# Reading a Nanobody Interface on the Methyltransferase TrmK

TrmK from Eubacteriales is a tRNA (adenine(22)-N(1))-methyltransferase, an enzyme that methylates a single adenine in tRNA. The binder here is a nanobody, and its three CDR loops have to cover a patch with several kinds of chemistry: greasy helix surface, exposed loop backbone that wants hydrogen-bond partners, the edge of a strand, and scattered charges of both signs. A side chain that suits one part can be wrong a few ångströms away.

Structures and outcomes alike are computed, and no experiment stands behind them.

Target, TrmK: MELSKRLDWIVGKLNKCEVIMDVGTDHGYIPIYLVKNNIASKVIASDINKEPLKKAKINATLDGVLDKIDLRLGGGLAPLNDKEAQGIIIAGMGGNLIRDILEADLKKVKNMDYLILQPAQNPEVLREYLYTNNYQIIEEDICKDEGKYYELFKVKYKKGDYISLEPIFYEISPSLLNKKSLVLKEYIEDKIQKCKKVIEFITENTEHAIQRKEELNKKINTLEKLLKAF

Starting nanobody: QVQLQESGGGLEQPGGSLRLSCATSGVSSLVLQMGWYRQAPGKQRELVATFKINGDTNYADFVEGRFTISRDNAKNTVYLQMNGLRPEDTAVYYCHAVVPVIGEARLRQYWGQGTQVTVSS

Predicted starting complex, target first:
Amino acid sequence: MELSKRLDWIVGKLNKCEVIMDVGTDHGYIPIYLVKNNIASKVIASDINKEPLKKAKINATLDGVLDKIDLRLGGGLAPLNDKEAQGIIIAGMGGNLIRDILEADLKKVKNMDYLILQPAQNPEVLREYLYTNNYQIIEEDICKDEGKYYELFKVKYKKGDYISLEPIFYEISPSLLNKKSLVLKEYIEDKIQKCKKVIEFITENTEHAIQRKEELNKKINTLEKLLKAF
Amino acid sequence: QVQLQESGGGLEQPGGSLRLSCATSGVSSLVLQMGWYRQAPGKQRELVATFKINGDTNYADFVEGRFTISRDNAKNTVYLQMNGLRPEDTAVYYCHAVVPVIGEARLRQYWGQGTQVTVSS
Repeated sequence: MELSKRLDWIVGKLNKCEVIMDVGTDHGYIPIYLVKNNIASKVIASDINKEPLKKAKINATLDGVLDKIDLRLGGGLAPLNDKEAQGIIIAGMGGNLIRDILEADLKKVKNMDYLILQPAQNPEVLREYLYTNNYQIIEEDICKDEGKYYELFKVKYKKGDYISLEPIFYEISPSLLNKKSLVLKEYIEDKIQKCKKVIEFITENTEHAIQRKEELNKKINTLEKLLKAF
Repeated sequence: QVQLQESGGGLEQPGGSLRLSCATSGVSSLVLQMGWYRQAPGKQRELVATFKINGDTNYADFVEGRFTISRDNAKNTVYLQMNGLRPEDTAVYYCHAVVPVIGEARLRQYWGQGTQVTVSS
């Protein structure tokens, strides 16, 4: 079984451990990969819908690993019992939903060795949440797959001081900027071009339109200054 | 090892001026935020002024145009020019920086030891 570029990138961030939970599993691809490659001895795979779990069961049966995959109906971390897992994967959901899942079950989050969080959209919402709450950021990464950019957070719950940053650093990862990530450079360049495109389409002379252009131009200037770090 | 060293505090009369300096040493990575906080006796530490990454400045409302933050990038030094000093400006002034940690995905805050500003009547 071959994973997509994005899924292969996600599983590459995992440490070997006894039990991993895959929240919101789709077709069981990650759970099956993890047990076949001995990254986990057992995977708990959950979804709020029965249909993805049914497909995951079929795929796990066909690959001969159903005995190592525990399929559970339920949302977020509700199907997970205390101290059952050492790692959690939450991928393909919006940043707001990932935040809400973590907040709803902090007791379970506190017991994890790590979490892998891969938002489908609004990574800036998730980054702000992680930076301003009790999380240690172990790793941030960015991937381009099929013309889209995806961000990933590897984190652990840890009591500590938070740091409040200006909003641009919730949109543009400071750690990836410091590492001089080439994918991040490309991402920043793409954002600049998209802002310029939007400016070209604003042809009205209303106060709202003028304000919008000014905001976009300020954002472009900020992004161009960040490019100087490369 | 990142270190922040403030200087320029002292005693001044109302309406007077002081210029605070903050020298940064040991930084080998990007400085994300740089600015000044203050803490008067019995009060919480509060923001005075900070730089944004694009070079824009941000000031607390109580500054009322009296203070100016500036920097000399060649010297890795940030300044706070304090004019029109008032007795309520009496506080310890702290330099503050946020820096990515090399080899980690973490950010760290650094604070200087502080410099005392006293405004008498």

On the target, F169, P174 and L177 give the helices a greasy face, and L226 adds to it from a helix near the end of the chain, beside T222 and K225. The loop from D161 to E166 offers backbone groups, and the strand around I137 offers an edge. In the starting model, the binder's CDR1 lies over the greasy helices and the loop, CDR2 reaches E166 and the T222 helix, and CDR3 runs from I163 past Y131 to the strand. Each variant below is compared with the template, meaning the best design so far.

## The T222 helix and the 160s loop

Problem: For the G55F/R106K variant, which changes CDR2 and CDR3 of the starting design, indicate the direction of any change in predicted binding to TrmK.

Solution: Downward: binding is predicted to deteriorate. G55 makes only slight contact with the target's K225, and F55 packs against it. R106 brushes I137, while K106 has no lasting contact. L107 also gains packing on I163. The contacts added outnumber those lost, so they don't explain the drop. The starting design remains the template.

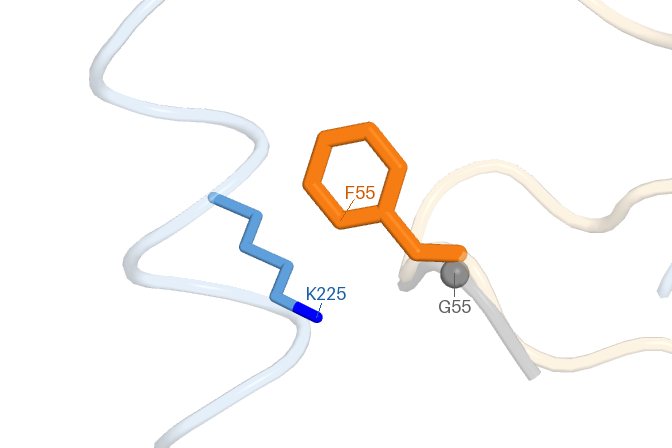
Close-up of G55F beside the target's K225, with the old side chain in grey, the new one in orange and the target in blue. The close-ups each come from a single predicted structure, whose polar contacts are dashed; only those that persist from model to model count as bonds in the text.

Problem: Does Q33S/K52Y, one edit in CDR1 and one in CDR2, favour predicted binding or disfavour it?

Solution: It disfavours it, by a large predicted margin. In the template, the Q33 side chain hydrogen-bonds to the backbone of S164 and packs on L165, while K52 lies against E166. The model finds no reliable placement for S33 or Y52, so their contacts can't be read. One likely factor is that serine is too short to replace glutamine's reach, and tyrosine gives up lysine's positive charge near E166. The template stays as it was.

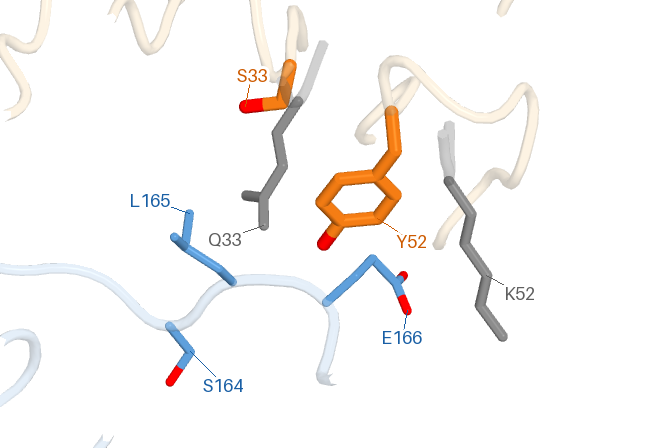
Close-up of Q33S and K52Y near the target's S164, L165 and E166.

## Around Y131, F169 and P174

Problem: What is the net effect on predicted binding when the template is altered to give the N54E/L107W variant?

Solution: A large net loss in predicted binding. N54, in CDR2, starts with a side-chain hydrogen bond to T222 and a backbone hydrogen bond to K225. L107, in CDR3, packs on Y131 and L165. Neither new residue is placed with confidence. Tryptophan is much bulkier than leucine and may not fit there, but the N54E edit could be equally to blame. The template is kept.

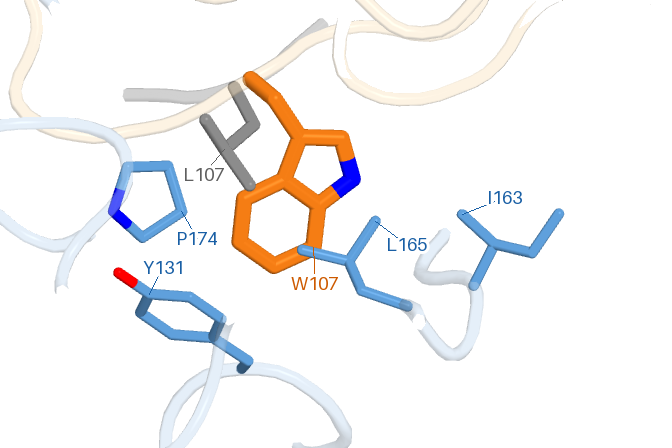
Close-up of L107W near the target's Y131, I163, L165 and P174.

Problem: For the L32F/L107N variant, indicate the direction of any change in predicted binding.

Solution: Downward, and steeply, in the prediction. L32, in CDR1, packs on F169 and P174 in the template, and L107 again covers Y131 and L165. The variant's model is too uncertain to show what F32 and N107 do. Asparagine is polar where leucine met greasy and aromatic surface, which is a plausible part of the loss, though the pair can't be separated. The template doesn't change.

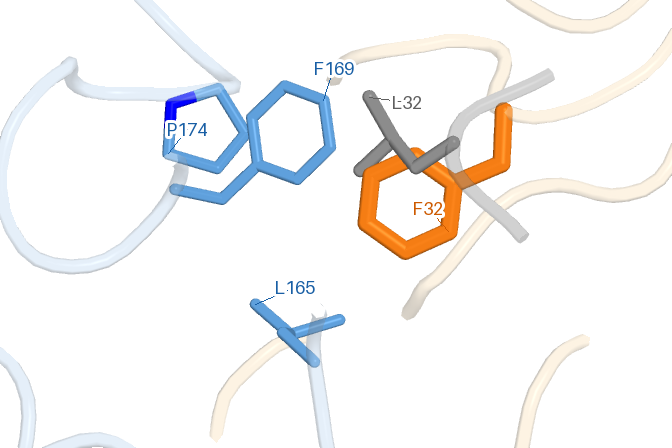
Close-up of L32F near the target's L165, F169 and P174.

## L177, the I137 strand and I163

Problem: Does L30F/R106Q, which joins a CDR1 edit to a CDR3 edit, favour predicted binding or disfavour it?

Solution: It favours it, with a plain predicted gain. L30 packs on L177 alone, while F30 covers both L177 and N178. R106 scarcely meets I137, whereas the Q106 side chain hydrogen-bonds to I137's backbone and packs on the residue. Elsewhere, the binder's D56 forms a salt bridge with K218, and L107 lets go of L165. The broader aromatic ring and the uncharged, hydrogen-bonding glutamine probably both suit their surroundings, but their shares are unknown. This variant becomes the template.

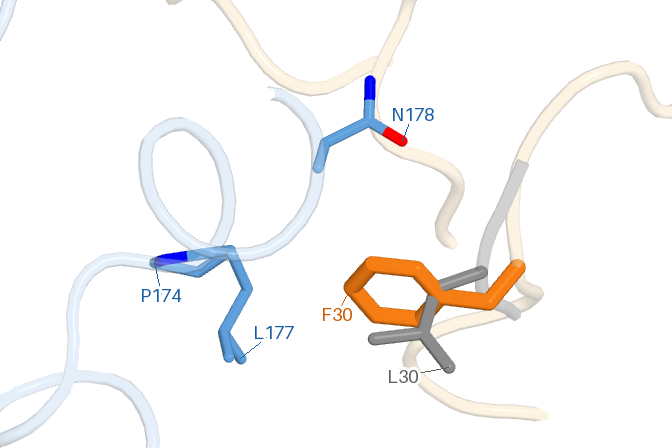
Close-up of L30F near the target's P174, L177 and N178.

Problem: What is the net effect on predicted binding when the new template is altered to give the F30I/Q106K variant?

Solution: A net loss in predicted binding. F30's packing on L177 and N178 shrinks to light touches by I30, which also grazes L226. Q106's contacts with I137 disappear, and K106 finds nothing steady in their place. The Q33 side chain loses its hydrogen bonds to the backbones of S164 and E166 along with its packing on L165, although L107 regains L165. Isoleucine has no aromatic ring to spread over the helix, which may be part of the reason. The template holds.

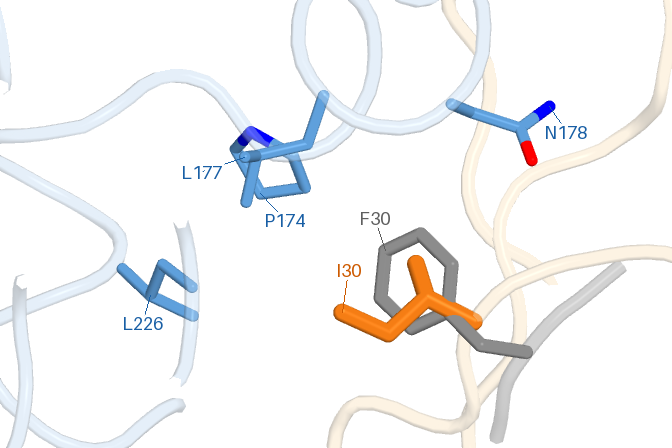
Close-up of F30I near the target's P174, L177, N178 and L226.

Problem: For the R108Y variant, a single edit in CDR3, indicate the direction of any change in predicted binding.

Solution: Upward: binding is predicted to improve, by a plain step. The contacts give no reason for it. R108 and Y108 both touch the target's I163 only lightly, while Q33 loses its side-chain hydrogen bond to the backbone of E166 and Q106 loses its packing on I137. The edit does remove a positive charge, but nothing shows that this is the cause. R108Y is carried forward into the template.

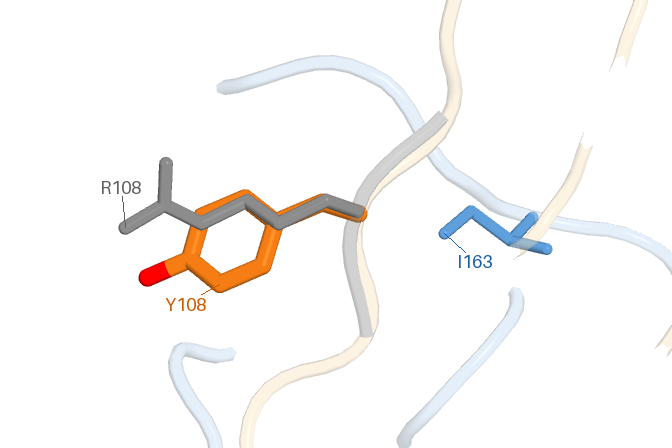
Close-up of R108Y beside the target's I163.

Problem: Does F30I/Q106K, now made in the template that carries Y108, favour predicted binding or disfavour it?

Solution: It disfavours it, this time by a large predicted margin. I30 again only grazes L177 and N178, where F30 packs on them. Q106 holds I137 through a backbone-to-backbone hydrogen bond and another from its side chain, and both are lost. K106 instead sits close to the target's K158, and two like charges probably repel. Q33 also loses S164, V98 loses L165, and L107 exchanges P174 for L165. The template stays.

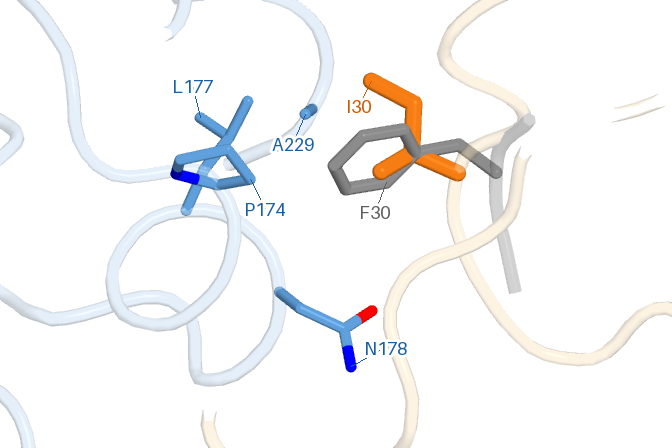
Close-up of F30I near the target's P174, L177, N178 and A229.

## Y131, P174 and K218

Problem: What is the net effect on predicted binding when the template is altered to give the F30Y/L107M variant?

Solution: No net effect, according to the prediction. Y30 touches P174, L177 and N178 only lightly, a step down from F30's packing. M107 keeps P174 and adds S175 but leaves Y131. Q33 gains a hydrogen bond to E166's backbone, N54 gains one to T222, and V101's backbone gains one to N178, while the backbone pairing of Q106 with I137 is lost. These gains and losses may roughly cancel. The template is retained.

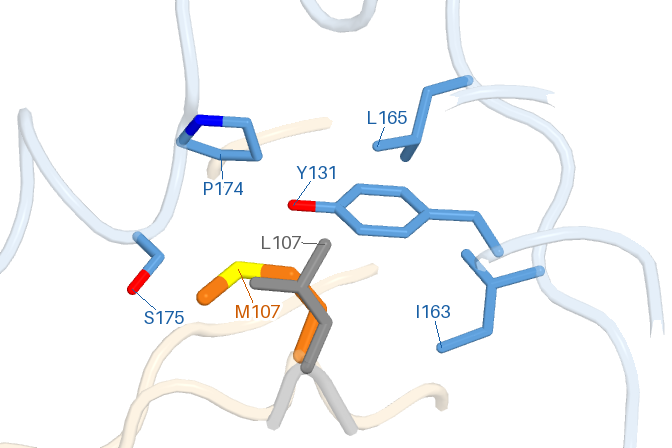
Close-up of L107M near the target's Y131, I163, L165, P174 and S175.

Problem: For the D56E variant, a single edit in CDR2, indicate the direction of any change in predicted binding.

Solution: No directional change is predicted. D56 forms a salt bridge with K218, and so does E56. The two acids carry the same charge and differ by one carbon in length, which probably explains why the swap matters so little. The template keeps D56.

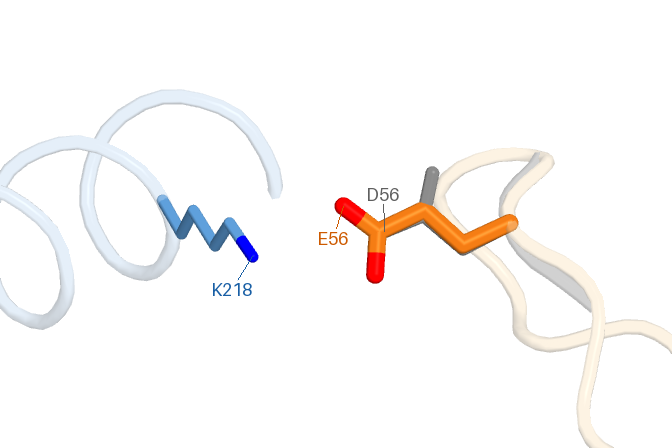
Close-up of D56E beside the target's K218.

Problem: Does I102T/L107T, two edits within CDR3, favour predicted binding or disfavour it?

Solution: It disfavours it, and the predicted loss is large. T107 still packs on P174 but no longer reaches Y131, as L107 does. Position 102 grazes N178 before and after. Further away, F30 loses N178, I53 loses L226, and D56 loses its salt bridge with K218. Threonine is shorter and more polar than leucine, so it probably covers the greasy patch less well, though I102T may contribute. The template is unaltered.

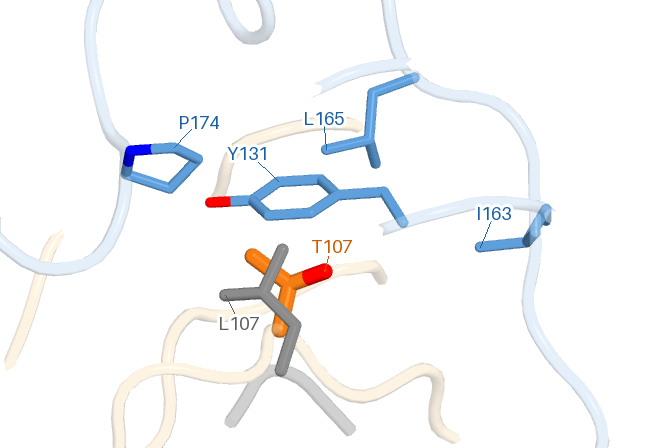
Close-up of L107T near the target's Y131, I163, L165 and P174.

## The corner between E166, F169 and L226

Problem: What is the net effect on predicted binding when the template is altered to give the I53Y/A105M variant?

Solution: A large net loss in predicted binding. I53, in CDR2, hydrogen-bonds through its backbone to E166 and packs on E166, F169 and L226. A105, in CDR3, packs on I137 and E139. The model can't place Y53 or M105 dependably. Both new side chains are larger than the old ones, and crowding is a reasonable guess at either site. The template remains.

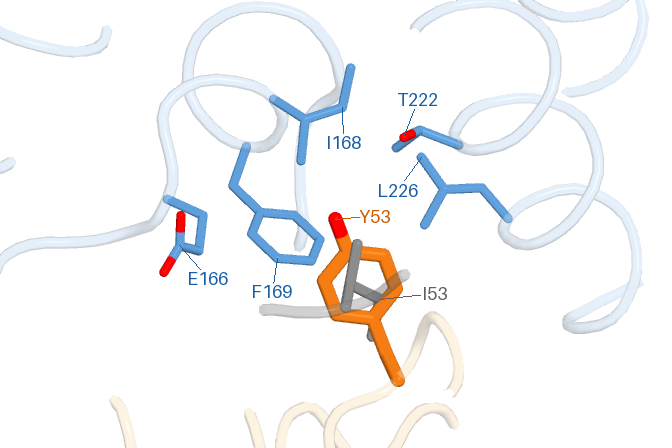
Close-up of I53Y near the target's E166, I168, F169, T222 and L226.

Problem: For the I53V variant, a single edit, indicate the direction of any change in predicted binding.

Solution: No directional change is predicted. V53 keeps the backbone hydrogen bond to E166 and the packing on E166, F169 and L226, and it adds T222. Q33 gains a hydrogen bond to E166's backbone, while D56 loses its salt bridge with K218. Valine is greasy and branched like isoleucine, which probably lets it do the same job. I53 stays in the template.

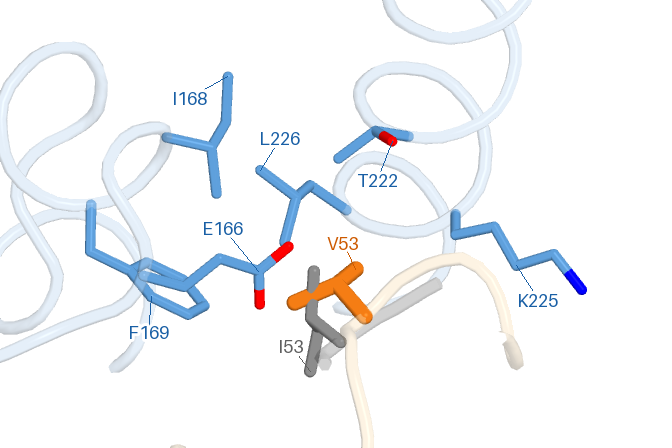
Close-up of I53V near the target's E166, I168, F169, T222, K225 and L226.

Problem: Does L32Q/D56P, an edit in CDR1 with another in CDR2, favour predicted binding or disfavour it?

Solution: It disfavours it, with a large predicted drop. L32 packs on F169 and P174, and D56 pairs with K218. The variant's interface isn't modelled clearly enough to trace either new residue. Glutamine puts a polar group against greasy surface and proline can't carry D56's charge, so either edit could contribute. The template is unchanged.

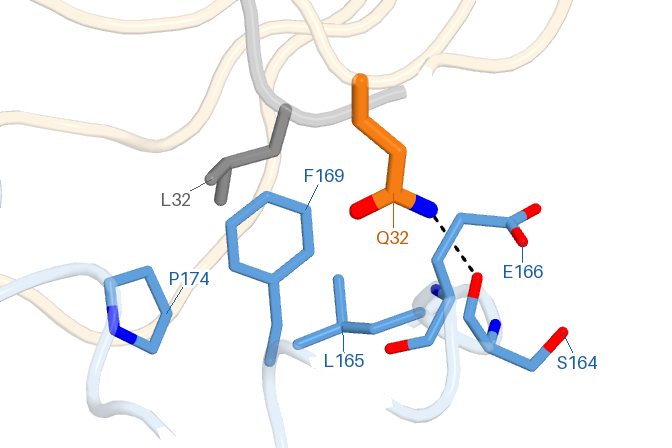
Close-up of L32Q near the target's S164, L165, E166, F169 and P174.

## The strand edge and the helix face

Problem: What is the net effect on predicted binding when the template is altered to give the V101I/A105V variant?

Solution: A net loss in predicted binding. Most contacts survive or grow: I101's backbone hydrogen-bonds to N178, V105 still packs on I137 and E139, Q33 gains E166's backbone, and N54 gains T222. Only the backbone pairing between Q106 and I137 goes, and F30Y/L107M lost that too without a predicted penalty. The contacts therefore leave the drop unexplained. The template stands.

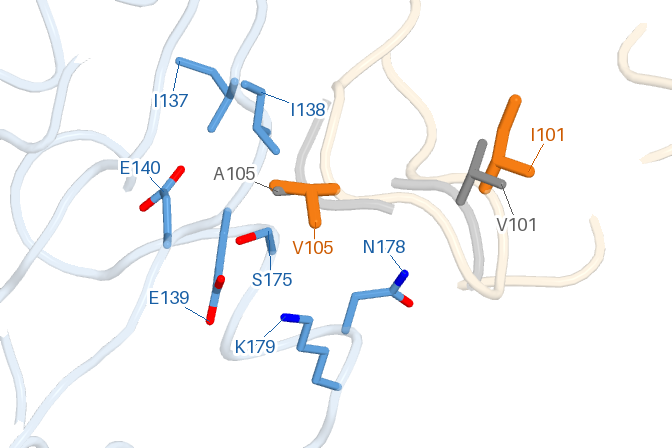
Close-up of V101I and A105V near the target's I137, I138, E139, E140, S175, N178 and K179.

Problem: For the L32A/I102L variant, indicate the direction of any change in predicted binding.

Solution: Upward: a plain improvement is predicted. A32 keeps F169 but gives up P174. F30 now packs on both of those residues, and P100 also gains P174. L102 packs on K179, whereas I102 only brushed N178. The smaller alanine may leave room for F30 to spread over the helix face, though I102L shares any credit. This variant becomes the template.

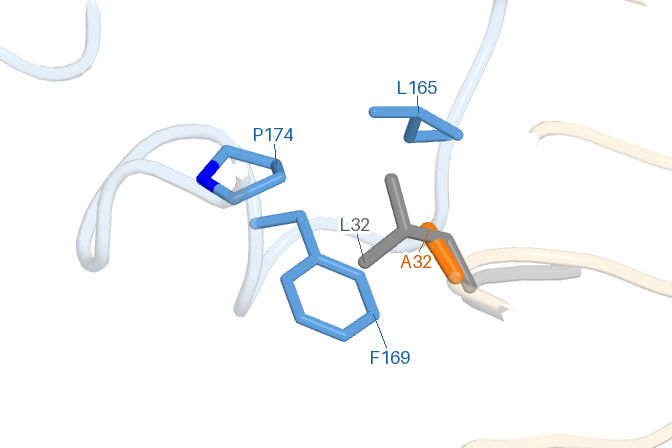
Close-up of L32A near the target's L165, F169 and P174.

## The final design and what this target wants

The overall best is the L32A/I102L variant, which also carries F30, Q106 and Y108. It is predicted to bind far better than the starting design, and its interface is modelled with confidence.

Final nanobody: QVQLQESGGGLEQPGGSLRLSCATSGVSSFVAQMGWYRQAPGKQRELVATFKINGDTNYADFVEGRFTISRDNAKNTVYLQMNGLRPEDTAVYYCHAVVPVLGEAQLYQYWGQGTQVTVSS

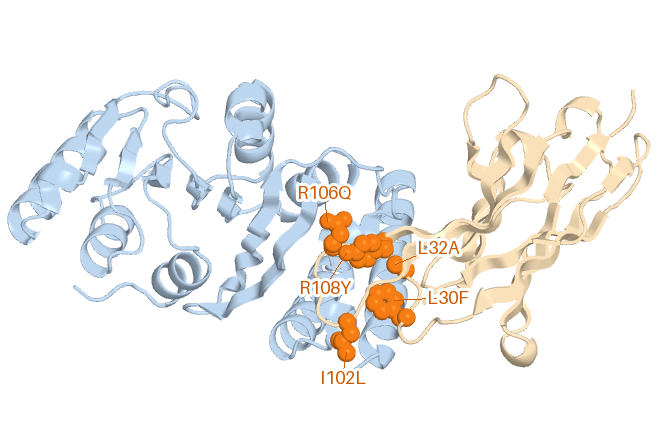
The whole final complex, with the target in pale blue, the binder in pale orange and the side chains that differ from the start as orange spheres.

For the greasy helix face, the predictions favour an aromatic residue at binder position 30. Phenylalanine appears in the gains, tyrosine came out level, and isoleucine fell twice, though always beside a second edit. Next to it, position 32 seems to want something small. Alanine was part of a gain, while phenylalanine and glutamine were each part of a large loss.

Position 53 is best kept greasy, branched and modest in size. Valine alone matched isoleucine, and tyrosine came with a large loss. Position 107 favours a flexible greasy chain such as leucine or methionine against Y131 and P174. Tryptophan, asparagine and threonine all featured in large losses, each with a partner edit.

Along the I137 strand, position 106 favours an uncharged side chain that can hydrogen-bond, as glutamine does. Lysine there appeared only in losing pairs, once close to K158. Position 105 is safest small, since valine and methionine both came with losses.

At the loop, Q33 and K52 look worth keeping for S164, L165 and E166, though they were only changed together. The same caution covers N54, which meets T222 and K225. Position 56 takes either acid equally well, but its salt bridge with K218 can vanish without a predicted cost, as in I53V. Tyrosine at 108 is favoured on its own evidence, for reasons the contacts don't reveal. Leucine at 102 is favoured only as part of a pair.

Overall, the predictions favour broad greasy cover on the helices, hydrogen bonds to the loop and strand backbone, and no added bulk or positive charge where CDR3 meets the strand.